# Designing a Small Protein for a Surface of Mixed Chemistry

Some protein surfaces give a binder one large greasy patch to cover. This one is more mixed. Aromatic and oily side chains such as Phe23, Phe108 and Trp138 sit among acids such as Glu17, Asp78 and Glu137 and bases such as Arg10 and Arg24. The exposed loops and strands also offer backbone groups that can form hydrogen bonds. A binder has to cover the greasy parts, match the charges and satisfy the backbone, all with a small fold.

The target is a DUF4265 domain-containing protein from Catellatospora. The binder is a 63-residue miniprotein. All structures and all effects on binding described here are computed predictions; nothing has been measured at the bench.

Target sequence: MFELDEDPNRIALAYREEDGQVFREIVAARRLPGGLIELLSSPGLVMGCAEGDVIILEGMGFQVVRRGPNLCVQAYADPQFTDEVIDRFTAAFAGIGGRVDAPEHRQFVVVTVAADAGTGAVEAIMEELAAGVPGLEWQFGNAAH

Starting binder sequence: MRRRRDDDEPSPVRRRYLRRLLALVRDLPNGTAFVDGDIYIYKDEDGDILIAYFEPEGEEIIV

A model of the two together, with the target as the first chain:
């Protein structure tokens, strides 16, 4: 049995697909007084938040009550990223202090980078990476904030 | 090549990934769990699909 509520360093963030199916993405988090939750990682699938944000859970969703200092990038490849491409992501974002996380299946990559690096710098890096990776798709996970 | 989009418009590749995952678990009983590499998948009591990642420095999710 999955026991998320017993893990103080994890929370589930829900999102609903168009057919009504609910998915819950488990992210690293720190629980704070008053029902507040600080995200310790950026989600790869859930949108609207990033590492360092403080949120509250409301019904099936969440609300960001304080934006943290980070932007996140969610990037996807079909069927998957190669290790060579993951290395290129890591090298490219190291220059602006970004951290790259990729699950072993390599179907998506999450980049967390300080927001004061600027969306323009991130876009330039992603455009260069996309030029070398056919089928790469990406978005800011929290840019609409 | 994908450019930044409206927040309400998910990536086609992300949608294909989620649909493949749904196909794998659709007929499983609620309460079923499995591991695919460093990704843990759990179909909970309501039929929601939980996706967790093993982290090098964190604790594993226990079923």
């Amino acid at each position: 049995m999955f026991e998320l509520d017993e893990d103080p360093n994890r929370i589930a963030l829900a999102y609903r697909e168009e057919d009504g199916q609910v998915f819950r993405e488990i992210v690293a988090a720190r629980r704070l007084p008053g029902g507040l939750i600080e995200l310790l990682s950026s989600p790869g699938l859930v949108m609207g938040c990033a590492e360092g944000d403080v949120i509250i859970l409301e019904g099936m969703g969440f609300q960001v009550v304080r934006r943290g200092p980070n932007l996140c990038v969610q990037a996807y490849a079909d069927p998957q990223f190669t290790d060579e491409v993951i290395d290129r992501f890591t090298a490219a974002f190291a220059g602006i202090g970004g951290r790259v996380d990729a699950p072993e299946h390599r179907q998506f990559v999450v980049v967390t980078v300080a927001a004061d690096a600027g969306t323009g710098a991130v876009e330039a890096i992603m455009e260069e990476l996309a030029a070398g990776v056919p089928g790469l798709e990406w978005q800011f996970g929290n840019a609409a904030h | 090549m994908r450019r930044r989009r409206d927040d309400d418009e998910p990536s086609p590749v992300r949608r294909r990934y989620l649909r493949r995952l749904l196909a794998l678990v659709r007929d499983l009983p609620n309460g079923t769990a499995f591991v695919d590499g460093d990704i843990y998948i759990y179909k909970d009591e309501d039929g929601d699909i939980l996706i967790a990642y093993f982290e090098p420095e964190g604790e594993e999710i226990i079923v």

The starting binder has no predicted placement on the target that can be trusted, so its first contacts are unknown. Each round changes one or more binder residues in the running best, the design that later rounds build on.

1. What happens if Arg4 to Asn, in the binder's first loop, is combined with Tyr17 to Gln, on its helix? The pair is a poorer predicted binder, and the starting design stays the running best. Neither version has a reliable pose, so no contact can explain the drop. Both swaps do remove something distinctive, a positive charge at 4 and an aromatic ring at 17, but the result can't be divided between them.

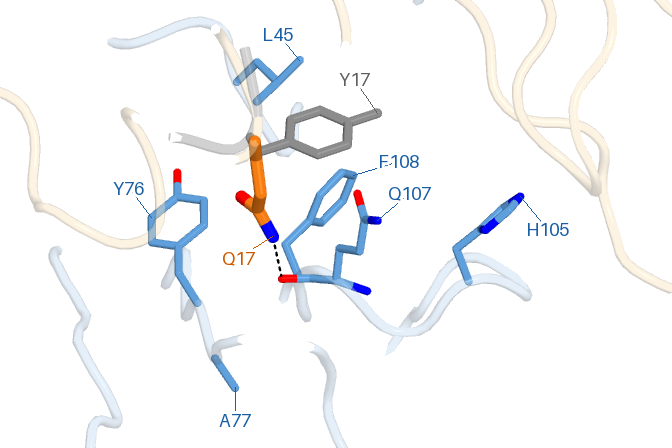
Tyr17 to Gln, with the old side chain in gray, the new one in orange and target residues including Leu45, His105 and Phe108 in blue. Only one of the repeated predictions is pictured each time, with dashes for its possible hydrogen bonds; the text follows the consensus of the predictions, so the two can differ.

2. Can the loop do without the charge at position 2, through Arg2 to Ser? The model sees essentially no difference, and the running best is unchanged. The placement is still uncertain before and after, so the contacts can't say why a small polar residue does as well here as a long charged one.

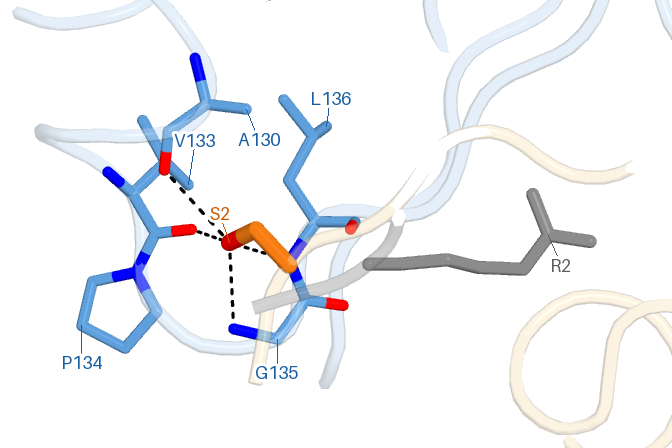
Arg2 to Ser, with the old binder laid onto the new pose, near target residues Ala130, Val133 and Leu136.

3. What if the same loop takes Arg2 to Gly together with Arg5 to Val? By the model, this version is more likely to bind, and it becomes the running best. A trusted pose now appears. Gly2 forms backbone-to-backbone hydrogen bonds with target Ala130 and Val133. Val5 does the same with Trp138 and rests against Glu137 and Gln139. Losing two of the loop's clustered positive charges may help it settle along the target, though the two swaps can't be separated.

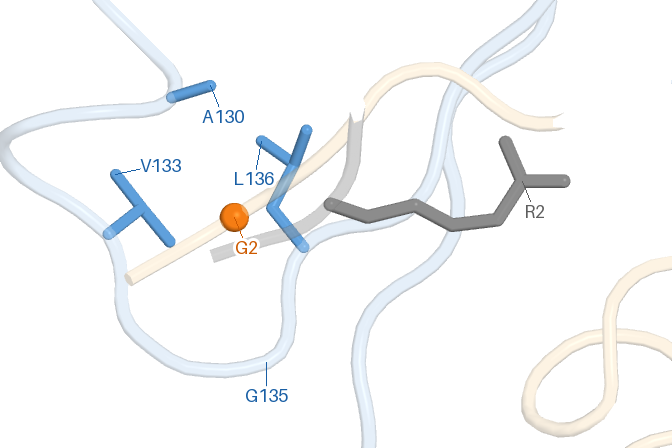
Arg2 to Gly, with the old binder laid onto the new pose, near target residues Ala130, Val133 and Gly135.

4. Does the very first residue matter, if Met1 to Gln trades an oily side chain for a polar one? It is computed to be neutral, so Met1 stays. Both residues only graze the target's Ala130, Ala131 and Val133 to Gly135. With so little contact, the side chain may have little to influence. Elsewhere, binder Arg19 gains a salt bridge with target Asp19, with no visible benefit.

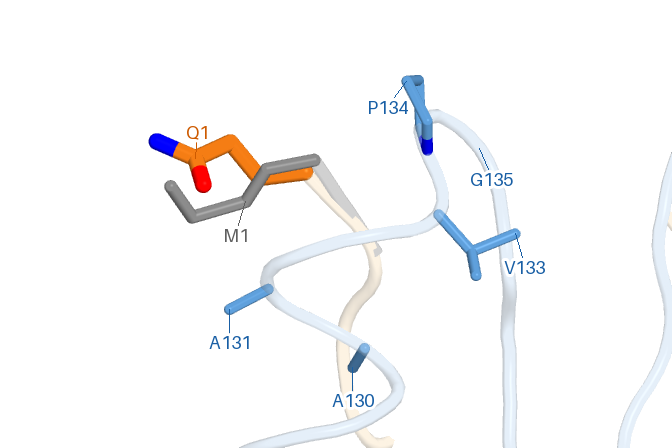
Met1 to Gln, near target residues Ala130, Ala131 and Val133.

5. Would Val5 to Thr, a swap of similar size in the loop, make use of the polar groups nearby? The prediction barely moves, and Val5 is kept. Valine rests against target Glu137 and Gln139. Threonine keeps the Glu137 contact and the backbone pairing with Trp138, and its side chain adds hydrogen bonds to Trp138's backbone and to Gln139. The new polar bonds may simply offset the lost greasy contact.

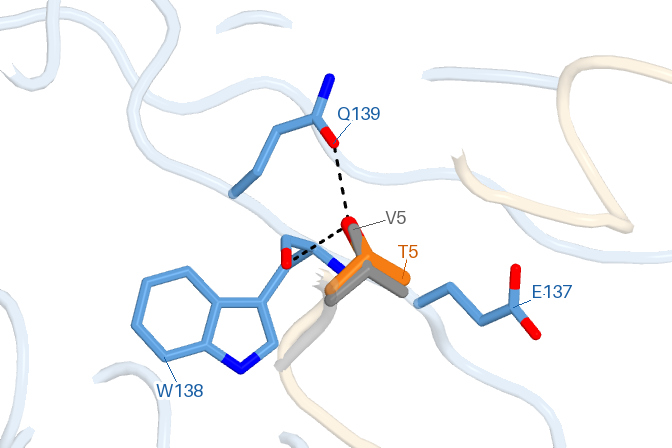
Val5 to Thr, near target residues Glu137, Trp138 and Gln139.

6. What do Met1 to Phe, at the tip of the loop, and Pro12 to Arg, at the start of the helix, do together? They are expected neither to help nor to hurt, and the running best stands. Phe1 grazes the same target residues as Met1, so the added ring finds no new partner. Pro12 touches target Glu137, while Arg12 forms a backbone hydrogen bond to it. Binder Arg16 also comes to rest against Asp78. The contacts don't show why these gains count for nothing.

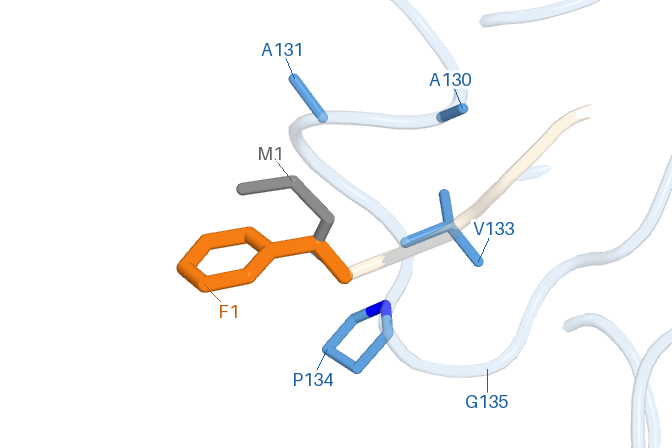
Met1 to Phe, near target residues Ala130, Ala131 and Pro134.

7. On the first turn of the helix, how does Val13 to Asn fare? This single swap is a better predicted binder, and it is carried forward. Val13 already lies against target Tyr76, Ala77, Asp78 and Glu137, with a backbone hydrogen bond to Glu137. Asn13 keeps all of that, and its side chain adds hydrogen bonds to Glu137 and to the backbone of Tyr76 and Gly135. A likely reason is that the amide satisfies polar groups that valine can't.

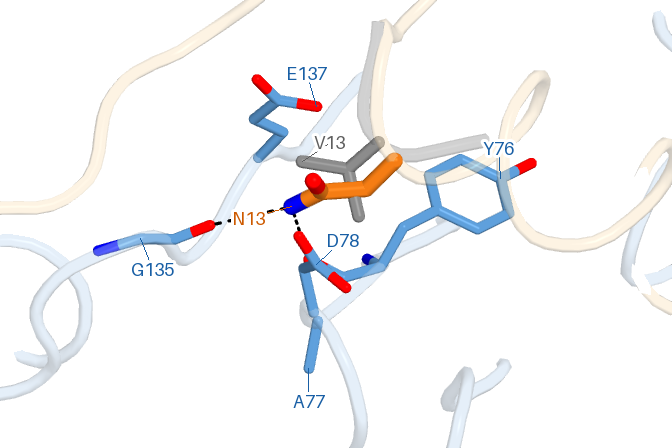
Val13 to Asn, near target residues Tyr76, Gly135 and Glu137.

8. Can the helix trade charge for grease at one position and grease for charge at another, with Arg14 to Ile and Leu18 to Glu? By the model, the double swap is less likely to bind, and it is dropped. Arg14 had a salt bridge with target Glu17 and a hydrogen bond to Leu45's backbone; Ile14 keeps only contact with Leu45 and Tyr76. Glu18 gains a salt bridge with target Arg16 and a hydrogen bond to Tyr15, but sits near target Glu18, a like charge. Binder Tyr17 also loses Leu45 and His105. The lost Glu17 pairing may contribute, but the two swaps aren't isolated.

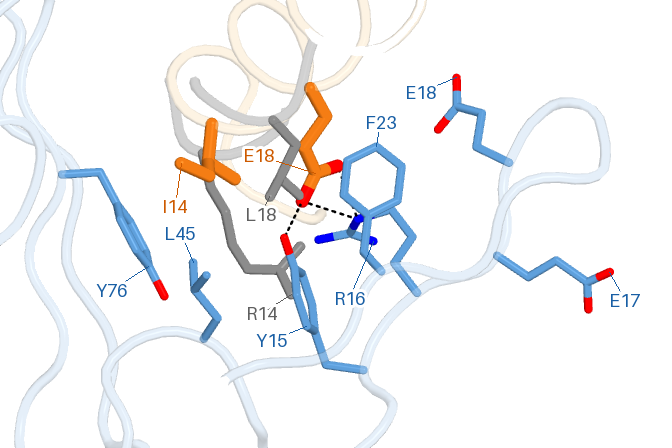
Leu18 to Glu and Arg14 to Ile, near target residues Tyr15, Arg16, Glu17 and Leu45.

9. What about Ile49 to Pro, in a binder strand, along with Tyr53 to Arg, in the loop after it? The outcome is roughly level, so neither swap is kept. Pro49 still touches target Phe23 and pairs with Arg24's backbone, but loses the pairing with Val22. Tyr53 had touched Glu25, Pro103 and Phe108 and hydrogen-bonded to Glu25; Arg53 keeps Pro103, forms a salt bridge with Asp101 and hydrogen-bonds to Ala102's backbone. The new charge pairing may make up for what is lost.

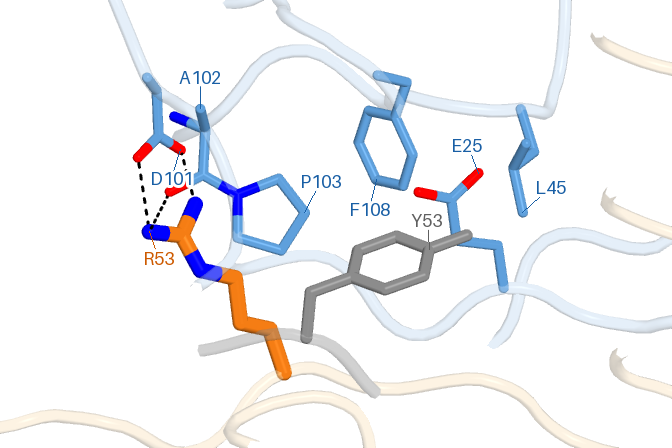
Tyr53 to Arg, near target residues Glu25, Asp101, Ala102 and Phe108.

10. How much change can the binder absorb at once, with Tyr17 to Ser on the helix, Asp38 to Lys in a loop, and Ile51 to Asp and Ile62 to His in strands? This combination is computed to be strongly unfavorable, and the trusted pose disappears. Before the change, Tyr17 lies against target Leu45, His105, Gln107 and Phe108 and hydrogen-bonds to His105. Asp38 hydrogen-bonds to Glu104's backbone, despite the like charge nearby. Ile51 covers Phe23 and pairs with the backbone of Arg24 and Ile26, while Ile62 only grazes Arg10. Losing greasy surface at 17 and 51 is a plausible cause, but four swaps together can't prove it. The running best stays put.

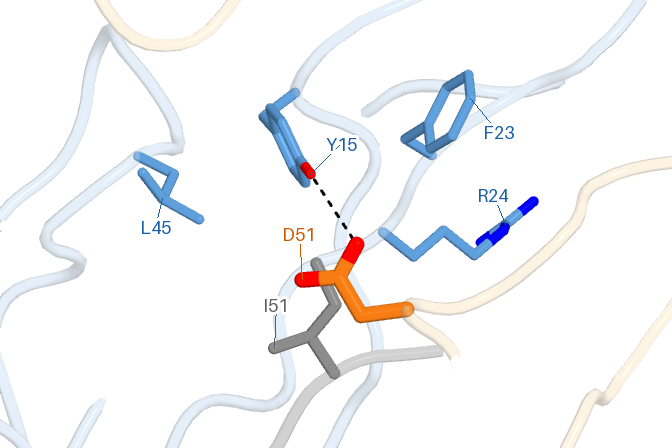
Ile51 to Asp, near target residues Tyr15, Phe23, Arg24 and Leu45.

11. Could the first loop become greasier, with Met1 to Tyr and Arg4 to Leu? The pair is expected to hurt, and it isn't adopted. Arg4 had a salt bridge with target Glu123 and lay against Trp138 and Phe140; Leu4 touches only Ala14. Met1 gives up Ala131, and Tyr1 has just a marginal contact with Phe62. The whole pose shifts, and Gly2 and Arg3 lose their backbone pairings with Ala130, Val133 and Leu136. Leucine can't replace arginine's charge, which may matter here, though Tyr1 came along too.

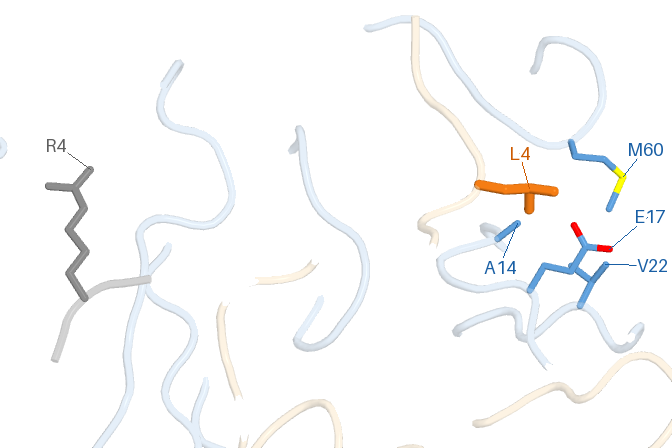
Arg4 to Leu, with the old binder laid onto the new pose, near target residues Ala14, Glu17, Val22 and Met60.

12. Is there room on the helix for Leu18 to Trp, a much larger greasy side chain? The model rates it a poorer binder, and Leu18 stays. Leucine touches target Tyr15, Glu17 and Phe23; tryptophan keeps the last two but loses Tyr15. Neighboring Arg14 also loses its salt bridge with Glu17. The extra bulk may disturb a contact that already fits.

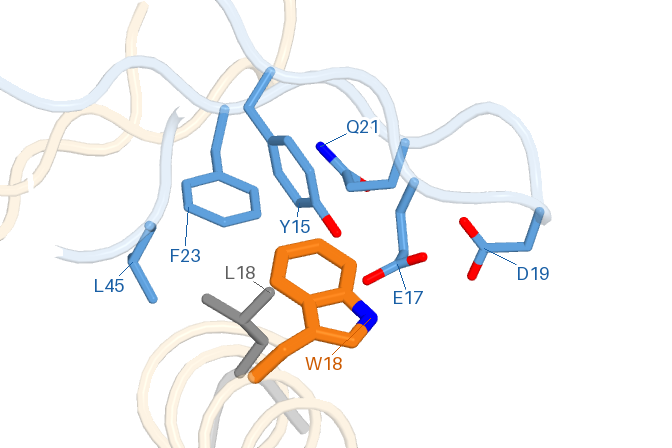
Leu18 to Trp, near target residues Tyr15, Glu17 and Phe23.

13. What if three helix swaps, Pro12 to Glu, Asn13 to Leu and Tyr17 to Phe, join Ile62 to Val in a strand? Taken together they leave the prediction about where it was, and the running best is kept. Leu13 retains Asn13's neighbors and backbone bond but loses its side-chain hydrogen bonds. Phe17 keeps every contact of Tyr17 except the hydrogen bond to target His105. Glu12 gains a backbone hydrogen bond to Glu137, and Val62 loses a slight touch on Arg10. Binder Phe54 newly reaches Arg10 and Ile26, which may offset some losses, but the contacts don't settle it.

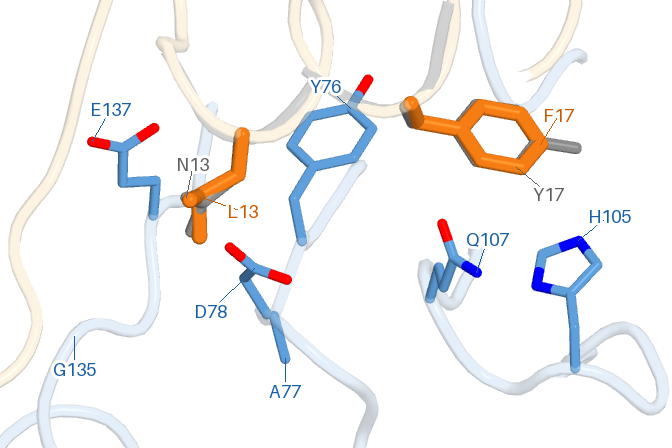
Asn13 to Leu and Tyr17 to Phe, near target residues Tyr76, His105, Gly135 and Glu137.

14. Does the helix tolerate Arg15 to Leu, Arg16 to Gln and Tyr17 to Met, with Leu50 to Phe in a strand? The set is computed to be unfavorable, and none of it carries over. Arg16 had a salt bridge with target Asp78; Gln16 only brushes it. Met17 loses Leu45 and His105, keeps Gln107 and Phe108, and picks up Tyr76. Phe50 gains contacts with Leu4, Ala12 and Ile26 beside Arg24, while position 15 only grazes Glu17 either way. The missing charge pair at 16 may weigh against it, but no swap here is isolated.

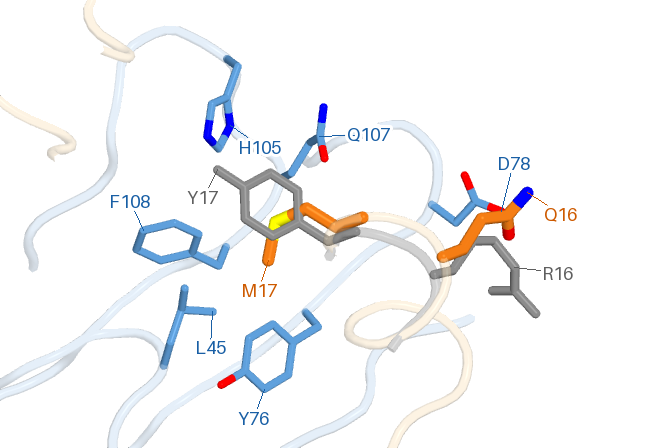
Tyr17 to Met and Arg16 to Gln, near target residues Leu45, Asp78, His105 and Phe108.

15. What does Met1 to Gln do when paired with Ile39 to Met in a strand? This pair is expected to help, and it becomes the running best. Gln1 keeps Met1's contact with target Ala131. Met39 stays against His105 but gives up Pro103. Around them, Asn13 trades its side-chain bond to Glu137 for one to Ala77's backbone, and Arg20 swaps a salt bridge with Asp78 for contact with Pro79. Tyr53 also reaches His105. Gln1 alone made no difference in an earlier background, so Met39 may matter more, but this round can't confirm it.

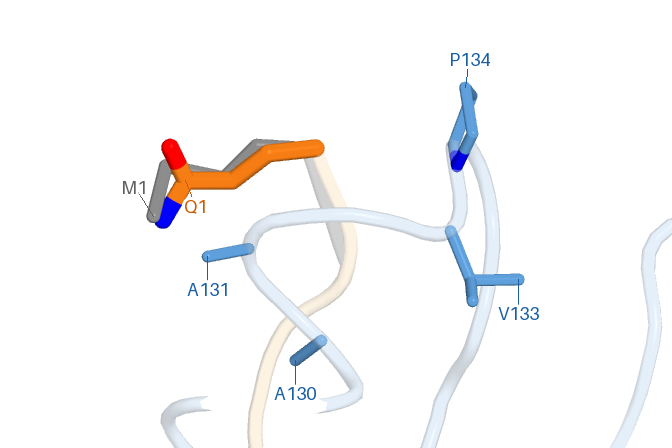
Met1 to Gln, near target residues Ala130, Ala131 and Val133.

16. Is lysine as good as arginine, at Arg4 in the loop and Arg19 on the helix? The two versions are predicted to be about equal, so the arginines stay. Lys4 keeps the salt bridge with target Glu123 and the contacts with Trp138 and Phe140. Lys19 loses Arg19's salt bridge with target Asp19. At position 4, the positive charge may matter more than the exact group carrying it.

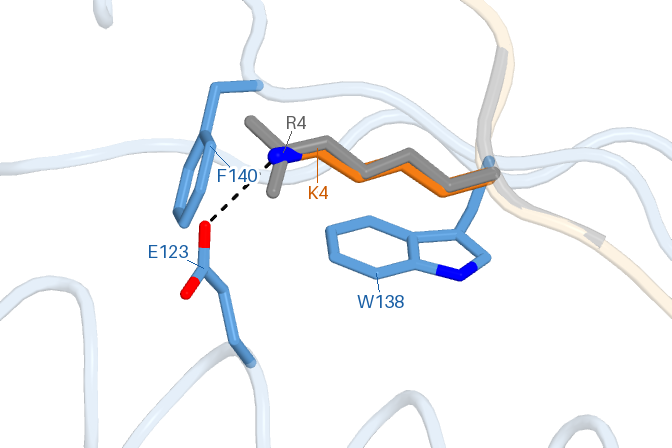
Arg4 to Lys, near target residues Glu123, Trp138 and Phe140.

17. How do Ile49 to Leu and Leu50 to Thr, side by side in a strand, change things? By the model, the new version is more likely to bind, and both swaps are carried forward. Leu49 keeps the backbone pairing with target Val22 and Arg24 and the contact with Phe23, but loses Gln21. Thr50 touches Arg24 and Ile26, just as Leu50 did. Tyr53 drops its contact with His105. Nothing in these contacts accounts for the gain.

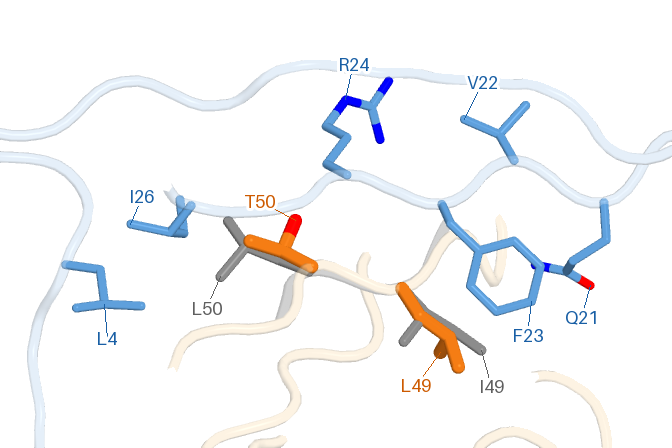
Ile49 to Leu and Leu50 to Thr, near target residues Val22, Phe23, Arg24 and Ile26.

18. What does position 39 contribute by itself, if Met39 goes back to Ile? The reversal is a poorer predicted binder, so methionine stays. Met39 rests against target His105, while Ile39 barely reaches it. New contacts from Leu18 to Leu45 and from Ile51 to Phe23 don't make up the difference. Methionine's longer side chain may simply reach His105 better.

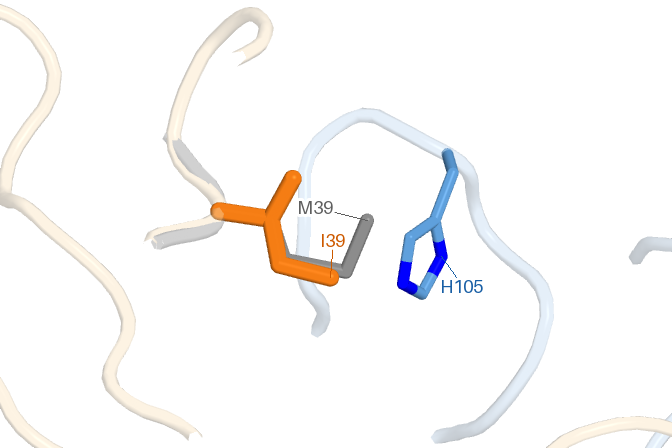
Met39 to Ile, near target residue His105.

19. Can the strand and the loops beyond it be trimmed and made more polar, with Leu49 to Ala, Ala52 to Ser, Tyr53 to His and Glu59 to Met? The four together are computed to be favorable, and they form the new running best. Ala49 keeps target Phe23 and the pairing with Arg24 but loses Val22. Ser52 still touches Ile26, His53 keeps Pro103 but not Phe108, and position 59 has no steady contact either way. Elsewhere, Val5 reaches Trp138, Leu21 reaches Phe23 and Asp36 reaches His105. Those gains may help, but no single swap earns the credit.

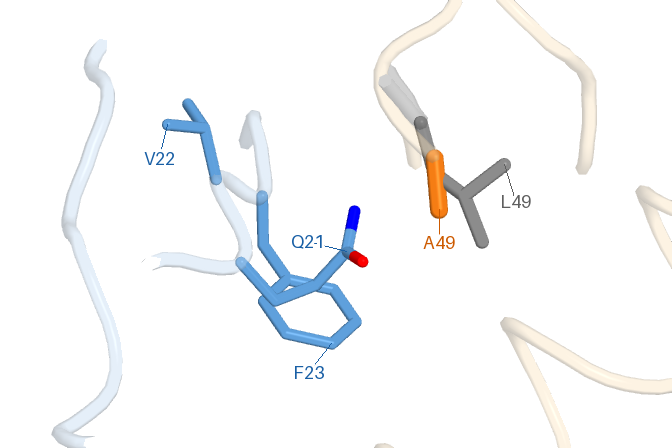
Leu49 to Ala, near target residues Gln21, Val22 and Phe23.

That last version is the overall best, and it is predicted to be a far better binder than the starting design, with a pose the model now trusts.

Final binder sequence: QGRRVDDDEPSPNRRRYLRRLLALVRDLPNGTAFVDGDMYIYKDEDGDATISHFEPEGMEIIV

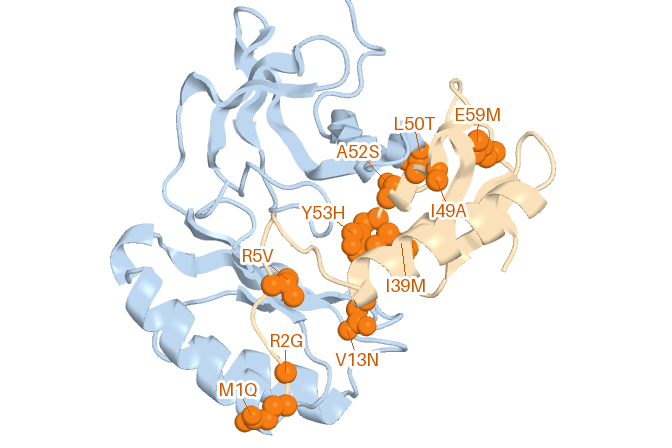
The whole final complex, with the target in pale blue, the binder in pale orange and the side chains that differ from the start as orange spheres.

What does this target want from a binder? The predictions favor a first loop that lies along the target and pairs with its backbone from Ala130 to Trp138. Gly2 and Val5 arrived together with that pose, and threonine serves about as well at 5. Position 4 seems to want a positive charge for Glu123: lysine matches arginine, while the losing rounds with asparagine and leucine each carried a second swap.

On the helix, Asn13 has the clearest support, since it beat valine alone, although leucine did no harm within a larger set. Position 17 appears to want an aromatic ring against Leu45, His105 and Phe108. Phenylalanine held level, while glutamine, serine and methionine all appeared in losing combinations. Leucine suits 18 better than tryptophan does. Arginines at 14 and 16 fit the acids Glu17 and Asp78, but their replacements were tested only in company.

In the strands, methionine at 39 is favored over isoleucine for reaching His105. Position 49 seems forgiving, and threonine at 50 came in with a winning pair. An oily residue at 51 covers greasy surface while its backbone pairs with Arg24 and Ile26.

The things to avoid are more tentative: removing the ring at 17, placing an acid at 18 or 51, and giving up the positive charges that face Glu123, Glu17 and Asp78. Extra bulk is no sure gain either, as Trp18 shows. The predictions favor side chains that fit their particular neighbors over ones that are merely larger or greasier.